Biochemist: The target is CIC11C00000002509 from [Candida] intermedia: MDAASVRVNSTTLREFAGRIVRVVGKVESFDGASELARLNAGGPVDVLVPPGSHLEEGKIYEIIGKASVSDFKINAYSMLEVSDNTNLDVANKLATYVQKVPELFYST

The starting nanobody, numbered sequentially along its chain, is: QVQLVETGGGLVQPGGSLRLSCTASGFTFSLNAMTWYRQAPGKQRELVAVIHASGSSANYTDSVRGRFTISRDNTKNMVYLQMNSLKPEDTAVYYCNVGLRESWGQGTQVTVSS

The two are predicted to dock like this:
Amino acid sequence: MDAASVRVNSTTLREFAGRIVRVVGKVESFDGASELARLNAGGPVDVLVPPGSHLEEGKIYEIIGKASVSDFKINAYSMLEVSDNTNLDVANKLATYVQKVPELFYST
Amino acid sequence: QVQLVETGGGLVQPGGSLRLSCTASGFTFSLNAMTWYRQAPGKQRELVAVIHASGSSANYTDSVRGRFTISRDNTKNMVYLQMNSLKPEDTAVYYCNVGLRESWGQGTQVTVSS
Repeated sequence: MDAASVRVNSTTLREFAGRIVRVVGKVESFDGASELARLNAGGPVDVLVPPGSHLEEGKIYEIIGKASVSDFKINAYSMLEVSDNTNLDVANKLATYVQKVPELFYST
Repeated sequence: QVQLVETGGGLVQPGGSLRLSCTASGFTFSLNAMTWYRQAPGKQRELVAVIHASGSSANYTDSVRGRFTISRDNTKNMVYLQMNSLKPEDTAVYYCNVGLRESWGQGTQVTVSS
């Protein structure tokens, strides 16, 4: 059974805790010890980065991942850099749409 | 620009093995889960396997579990699918992809036939 993904920003993320979410944000900091990146997506959004990797500060990424129900950090499955001139407000205000996420991505 | 090139397909008898390779470029490979999909003639493309960005875990659709193994080499930007104990129903074009994205290469044909 596939779960839907929804586009969120900092202010809407809490509504979709436990869901697969999509967010576009600019990296403001990265802490390698905790493997945590803080992005700006209409405010702060925290993303857990795979071990041994990092996000580059100042770069804009589109993140797909599962929003934690306990602390609202996003456990990312996919992080792709997008253009440095991307309008963050426009990117995150695109109409919410349901995209199927195969269970294989989140059941393990 | 995401680019994905699949190789390694071919004709093989039932019970045989093939190893598929995918070369990925245009994105930071180590930040992304990678997938294999397949599409048999007249059917919808289906997800076959997924491997986490670090390579630490993988998951499979039931019909291939125990027979197929997905792996990755983050130093070469490569993802692989080892296919053992092949059956005629595994006949399909196989595609790799990045996470949940809609960027597709040309795929590689696998044909399992006596």

Structural biologist: All structures and binding effects here are model predictions, and experiments might show otherwise.

Biochemist: The first trial changes the binder's alanine 53 to tyrosine, in CDR2. The alanine rests against the target's Pro50. Would this variant be predicted to lose grip?

Structural biologist: Yes, its predicted grip loosens, so the starting design remains the parent. The variant has no reliable placement on the target, which leaves no contacts to explain the loss.

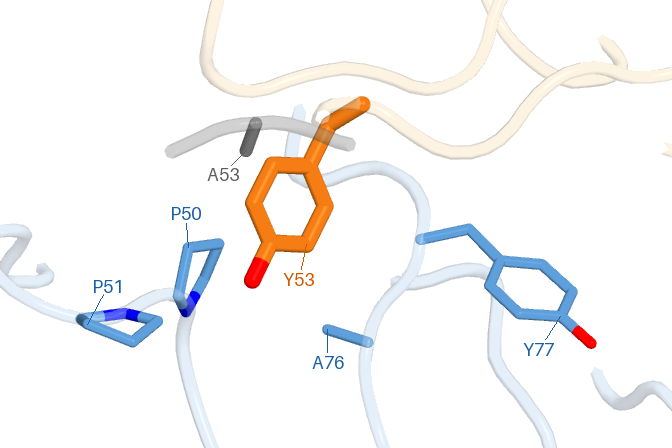
Alanine 53 to tyrosine near the target's Pro50, Pro51 and Tyr77, with the old side chain gray, the new one orange and target residues blue. Each close-up shows one of several predicted models, with close polar atoms joined by dashes; the discussion ignores those that don't recur across predictions.

Biochemist: Next come serine 30 to glycine in CDR1 and asparagine 59 to aspartate in CDR2. Ser30 hydrogen-bonds to the target's Ser53, while Asn59 bonds to its Ser107 and touches its Leu104 and Thr108. Is binding predicted to be weaker than the parent's?

Structural biologist: Yes, weaker, and the pose is uncertain. Glycine lacks serine's hydroxyl, and aspartate replaces a hydrogen-bond donor with a charge. Either could be responsible.

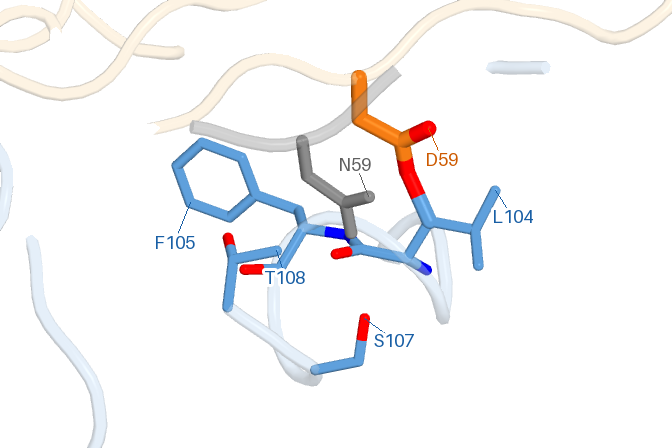
Asparagine 59 to aspartate beside the target's Leu104, Ser107 and Thr108.

Biochemist: Take alanine 53 to asparagine with arginine 101 to lysine. Ala53 touches the target's Pro50. Arg101, in CDR3, forms a salt bridge with the target's Glu62, hydrogen-bonds to that residue's backbone and to Ser78, and lies against Ile64 and Leu80, near the like-charged Arg22. What happens to predicted affinity?

Structural biologist: It falls, and no dependable pose emerges. Lysine keeps the charge but may not reproduce arginine's spread of hydrogen bonds, though the asparagine could also be the cause.

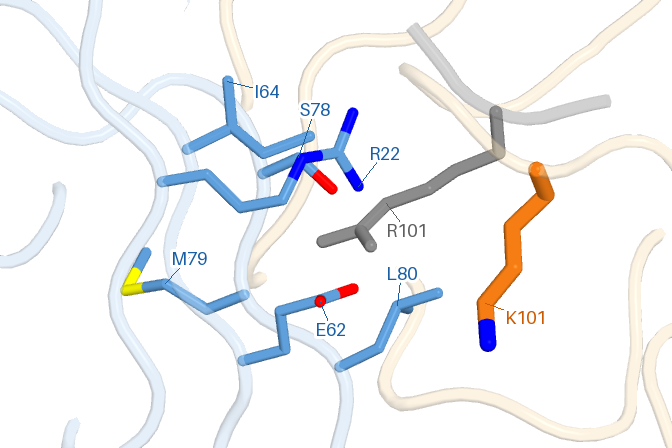
Arginine 101 to lysine, overlaid on the parent's pose, near the target's Glu62, Ile64 and Ser78.

Biochemist: In CDR3, Gly99 only grazes the target's Phe105. Is glycine 99 to methionine expected to increase affinity?

Structural biologist: Yes, a large increase is expected, and this variant becomes the parent. Met99 nestles against the target's Tyr77 and Phe105. Its flexible, nonpolar side chain probably fills space that glycine leaves empty beside those rings.

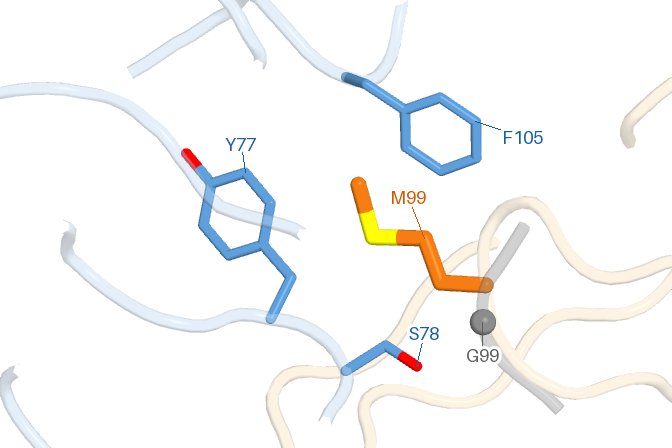
Glycine 99 to methionine with the target's Tyr77, Ser78 and Phe105.

Biochemist: Now alanine 33 to tyrosine, in CDR1, with alanine 53 to tyrosine. Ala33 makes a backbone-to-backbone hydrogen bond with the target's Tyr77, and Ala53 touches its Pro50. Would the modelled grip weaken?

Structural biologist: No, it tightens, and both tyrosines join Met99 in the new parent. Tyr33 keeps the backbone bond and leans on the target's Tyr77 and Thr108. Tyr53 covers the target's Pro50 and Pro51, and the binder's Leu31 now reaches Pro50 too.

Aromatic rings stack well on prolines and other rings, which may explain the gain. But Tyr53 alone lowers predicted affinity in the starting design, so its effect may depend on its companions, and neither tyrosine can take sole credit.

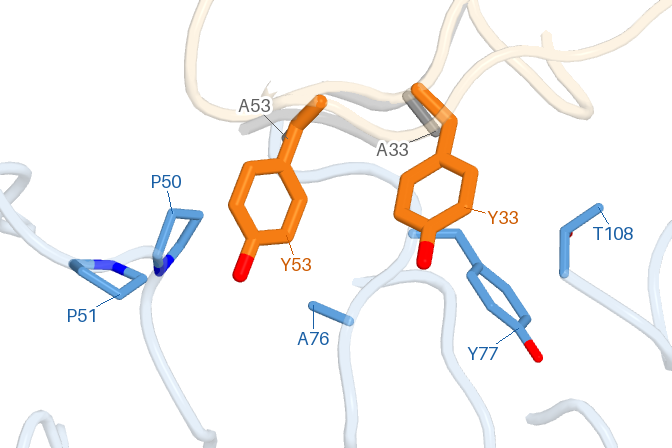
Alanine 33 to tyrosine and alanine 53 to tyrosine, with the target's Pro50, Pro51, Tyr77 and Thr108.

Biochemist: In CDR3, Leu100 sits against the target's Ile64, Val101 and Phe105. With leucine 100 to aspartate, is the variant predicted to bind less well?

Structural biologist: No, about as well, and the parent stays. The pose shifts, with Asp100 forming a salt bridge to the target's Arg22, hydrogen-bonding to its Ser5 and touching its Ala3 and Ala4. The binder's Phe27 leaves the target's Leu80, and Leu31 leaves Pro50 and Met79. The new interactions seem to offset the lost nonpolar packing.

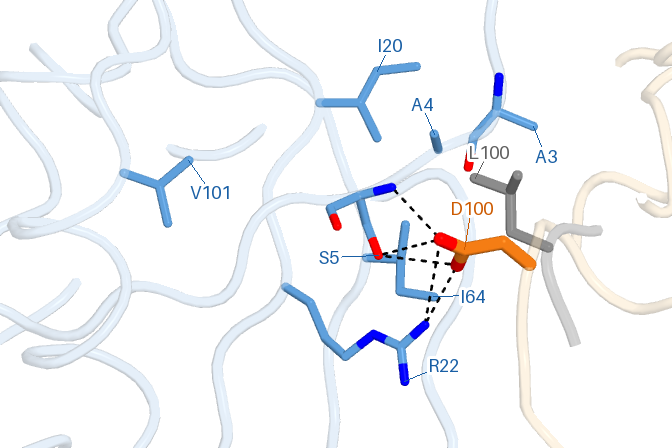
Leucine 100 to aspartate with the target's Ser5, Arg22, Ile64 and Val101.

Biochemist: Consider tyrosine 33 to phenylalanine with tyrosine 53 to proline. Tyr33 contacts the target's Tyr77 and Thr108, and Tyr53 its Pro50 and Pro51. How does predicted affinity respond?

Structural biologist: It drops, and the binder shifts position. Phe33 retains the target's Tyr77 but not Thr108, and the binder's Pro53 reaches only Pro50. Proline offers less surface and constrains the loop, which could explain the drop, but its effect is not separated from that of the missing hydroxyl at 33.

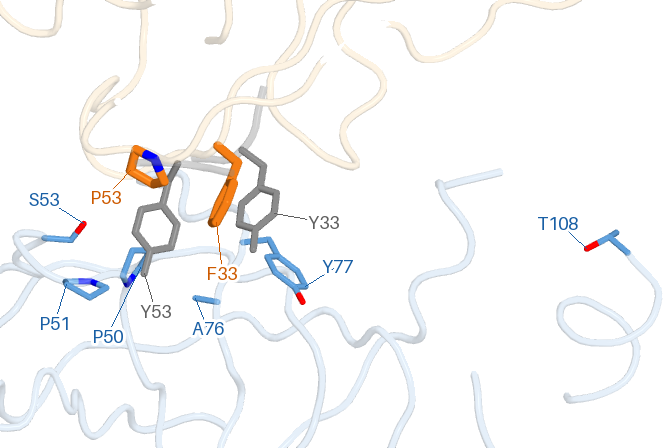
Tyrosine 33 to phenylalanine and tyrosine 53 to proline, near the target's Pro50, Pro51, Tyr77 and Thr108.

Biochemist: Another trial pairs tyrosine 33 to phenylalanine with asparagine 59 to leucine. Tyr33 lies on the target's Tyr77 and Thr108, while Asn59 touches its Leu104 and bonds to its Ser107. Should we expect higher affinity?

Structural biologist: No, a large decrease is expected, with no trustworthy pose. Both changes remove polar groups, and leucine cannot make the side-chain bond to the target's Ser107. This pair alone cannot show which matters more.

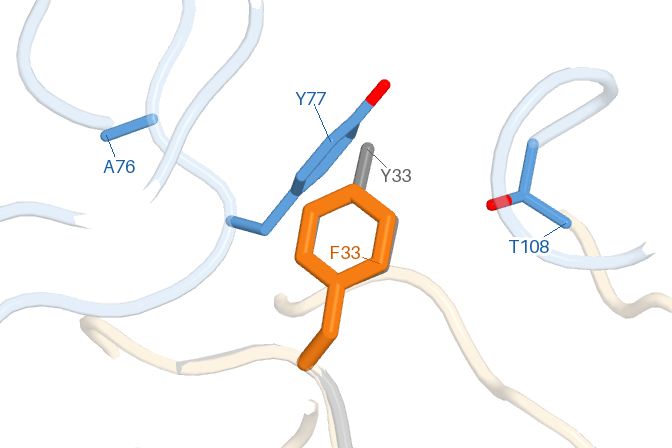
Tyrosine 33 to phenylalanine, overlaid on the parent's pose, by the target's Ala76, Tyr77 and Thr108.

Biochemist: What about asparagine 32 to arginine with valine 50 to proline? Asn32, in CDR1, hydrogen-bonds to the target's Ser78 and the backbone of its Met79. Val50, in CDR2, meets its Leu104, Phe105 and Thr108. Would the predicted grip slacken?

Structural biologist: Yes, greatly, and the variant cannot be placed with confidence. Arginine may be too long for asparagine's close-range bonds, and proline may distort the binder's strand. The blame could lie with either or both.

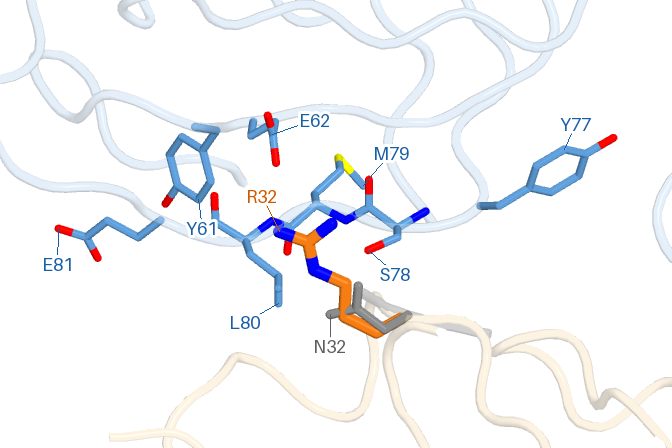
Asparagine 32 to arginine, overlaid on the parent's pose, near the target's Ser78, Met79 and Leu80.

Biochemist: The binder's Thr35, in CDR1, rests on the target's Phe105. Does threonine 35 to aspartate bind less well in the predictions?

Structural biologist: Yes, less well. Asp35 makes no consistent contact with the target. A carboxylate is costly to strip of water, and a nonpolar ring probably offers little in return.

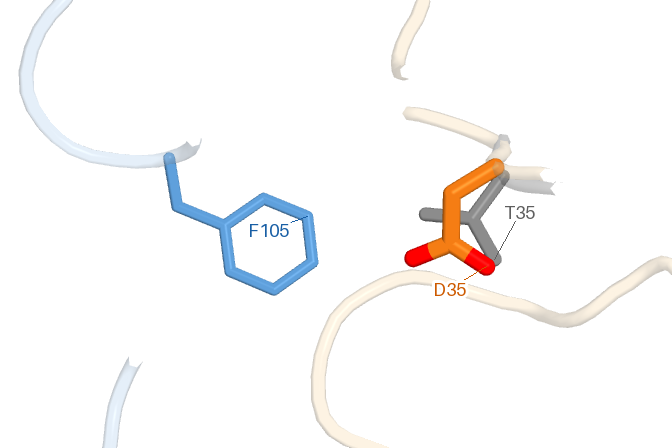
Threonine 35 to aspartate beside the target's Phe105.

Biochemist: Now asparagine 59 to leucine alone, at the position that touches the target's Leu104 and bonds to its Ser107. Describe the change in predicted affinity.

Structural biologist: It falls sharply. Leu59 finds no lasting contact and the pose moves, pulling the binder's framework Leu47 off the target's Pro102 and Leu104, and Tyr33 off Thr108. The asparagine's hydrogen bond probably anchors this edge. This change could by itself account for the loss seen when it is paired with Phe33.

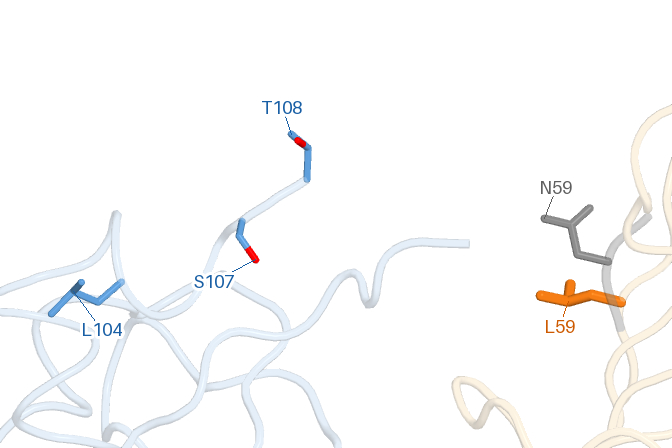
Asparagine 59 to leucine with the target's Leu104, Ser107 and Thr108.

Biochemist: The binder's Arg101 bonds to the target's Glu62 and Ser78 and lies along its Ile64 and Leu80. Is arginine 101 to tyrosine expected to raise affinity?

Structural biologist: No, a steep decrease is expected. Tyr101 keeps only the contact with the target's Leu80, and the binder's Asn32 also loses its bond to Ser78. New contacts elsewhere in CDR3 do not compensate. The salt bridge and surrounding hydrogen bonds appear central.

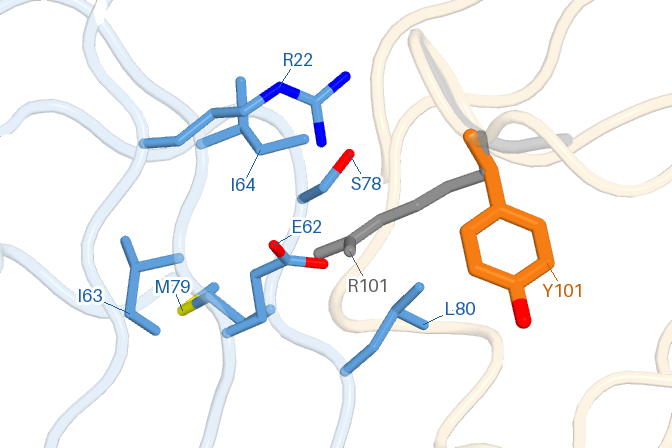
Arginine 101 to tyrosine among the target's Arg22, Glu62, Ser78 and Leu80.

Biochemist: In CDR1, Phe27 leans on the target's Leu80. Would phenylalanine 27 to methionine cost any predicted grip?

Structural biologist: No, the grip stays about the same, and the parent is kept. Met27 also touches Leu80, suggesting that nonpolar bulk serves here without a ring. The binder's Tyr33 loses the target's Thr108, at no evident cost.

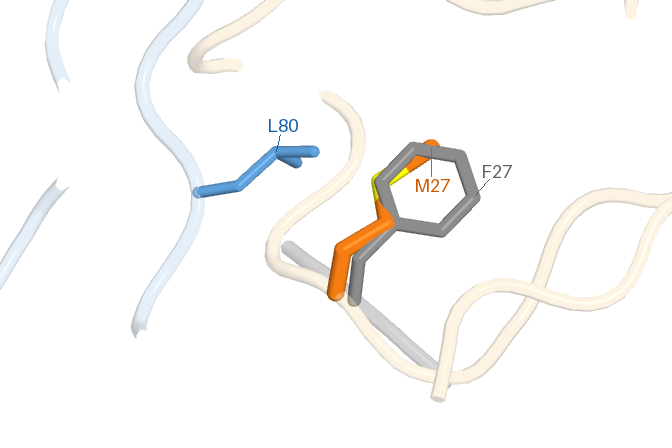
Phenylalanine 27 to methionine against the target's Leu80.

Biochemist: The binder's Tyr33 has its backbone bond to the target's Tyr77 and packs against that residue and Thr108. Is tyrosine 33 to tryptophan predicted to bind less well?

Structural biologist: No, about equally well, so tyrosine stays. Trp33 preserves the bond and the packing with Tyr77, but not the Thr108 contact. The Tyr77 interaction is probably the more important, and the larger ring adds no apparent benefit.

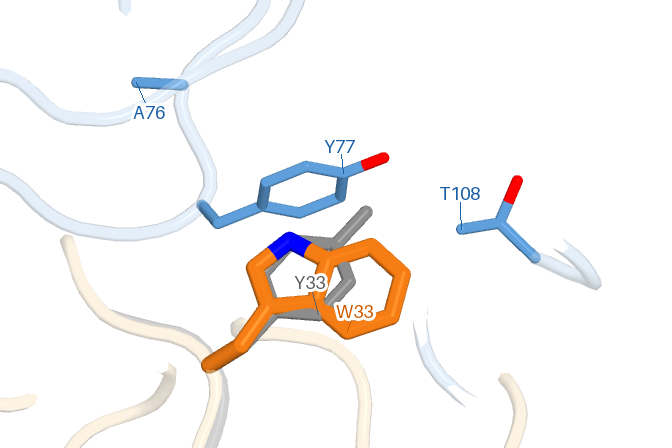
Tyrosine 33 to tryptophan with the target's Ala76, Tyr77 and Thr108.

Biochemist: Leu31, in CDR1, tucks against the target's Pro50, Leu55 and Met79. What does leucine 31 to valine do to predicted affinity?

Structural biologist: It declines. Val31 still touches Pro50 and Met79 but loses Leu55. The shorter side chain probably leaves this nonpolar patch incompletely filled.

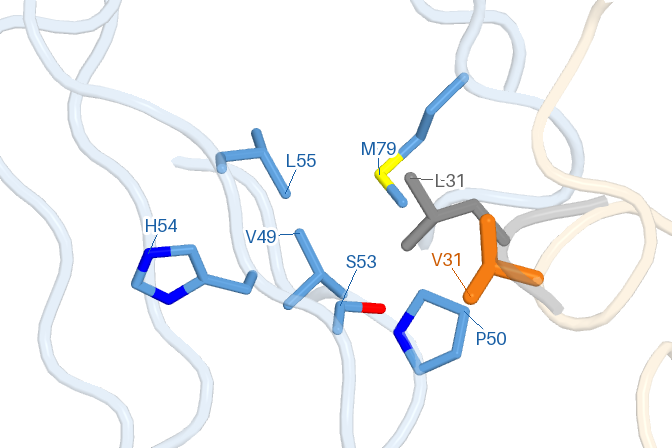
Leucine 31 to valine near the target's Pro50, Leu55 and Met79.

Biochemist: In this parent, the binder's Ser30 only brushes the target's Pro50 and Ser53. Is serine 30 to arginine expected to improve affinity?

Structural biologist: No, essentially no change is expected, and serine stays. Arg30 hydrogen-bonds to the target's Ser53, while the binder's Tyr33 loses Thr108. The new bond may be worth little because water competes for it at the rim.

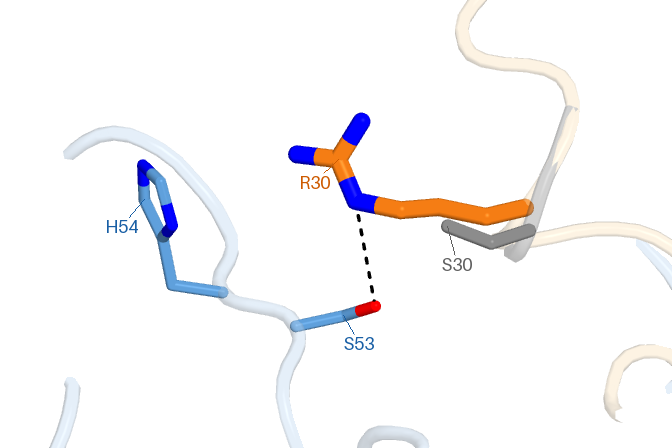
Serine 30 to arginine by the target's Ser53 and His54.

Biochemist: Which design is best overall?

Structural biologist: The one carrying glycine 99 to methionine, alanine 33 to tyrosine and alanine 53 to tyrosine. It has a confidently modelled interface and is predicted to bind far better than the start: QVQLVETGGGLVQPGGSLRLSCTASGFTFSLNYMTWYRQAPGKQRELVAVIHYSGSSANYTDSVRGRFTISRDNTKNMVYLQMNSLKPEDTAVYYCNVMLRESWGQGTQVTVSS

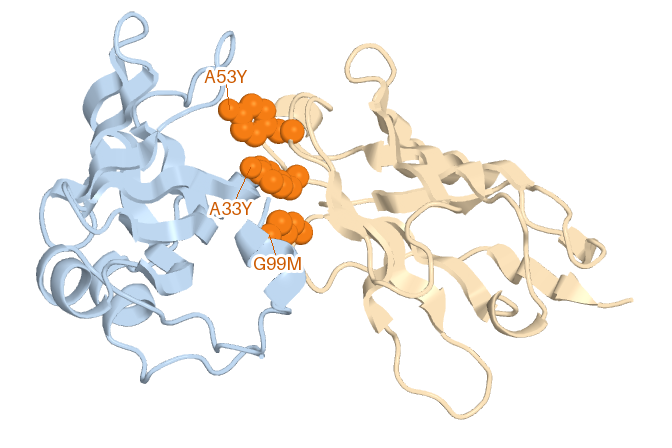
The whole final complex, with the target pale blue, the binder pale orange and side chains that differ from the start as orange spheres.

Biochemist: So what does this target want from a binder?

Structural biologist: The predictions favor nonpolar packing held in place by specific polar anchors. The clearest gain comes from methionine at binder position 99, against the target's Tyr77 and Phe105. Alongside it, they favor tyrosines together at 33 and 53, over the target's Tyr77 and its Pro50 and Pro51, with tryptophan also acceptable at 33. Position 31 prefers leucine, long enough to reach the target's Leu55.

The anchors are the binder's Arg101, paired with the target's Glu62, and Asn59, bonded to its Ser107. Asn32 and Val50 also look worth keeping, though they are only changed together. Positions 27 and 30 show some tolerance, and 100 accepts aspartate with a shifted pose.

The predictions argue against shortening Leu31, putting an acid at 35 beside the target's Phe105, and trading either anchor for a side chain that cannot make its bonds.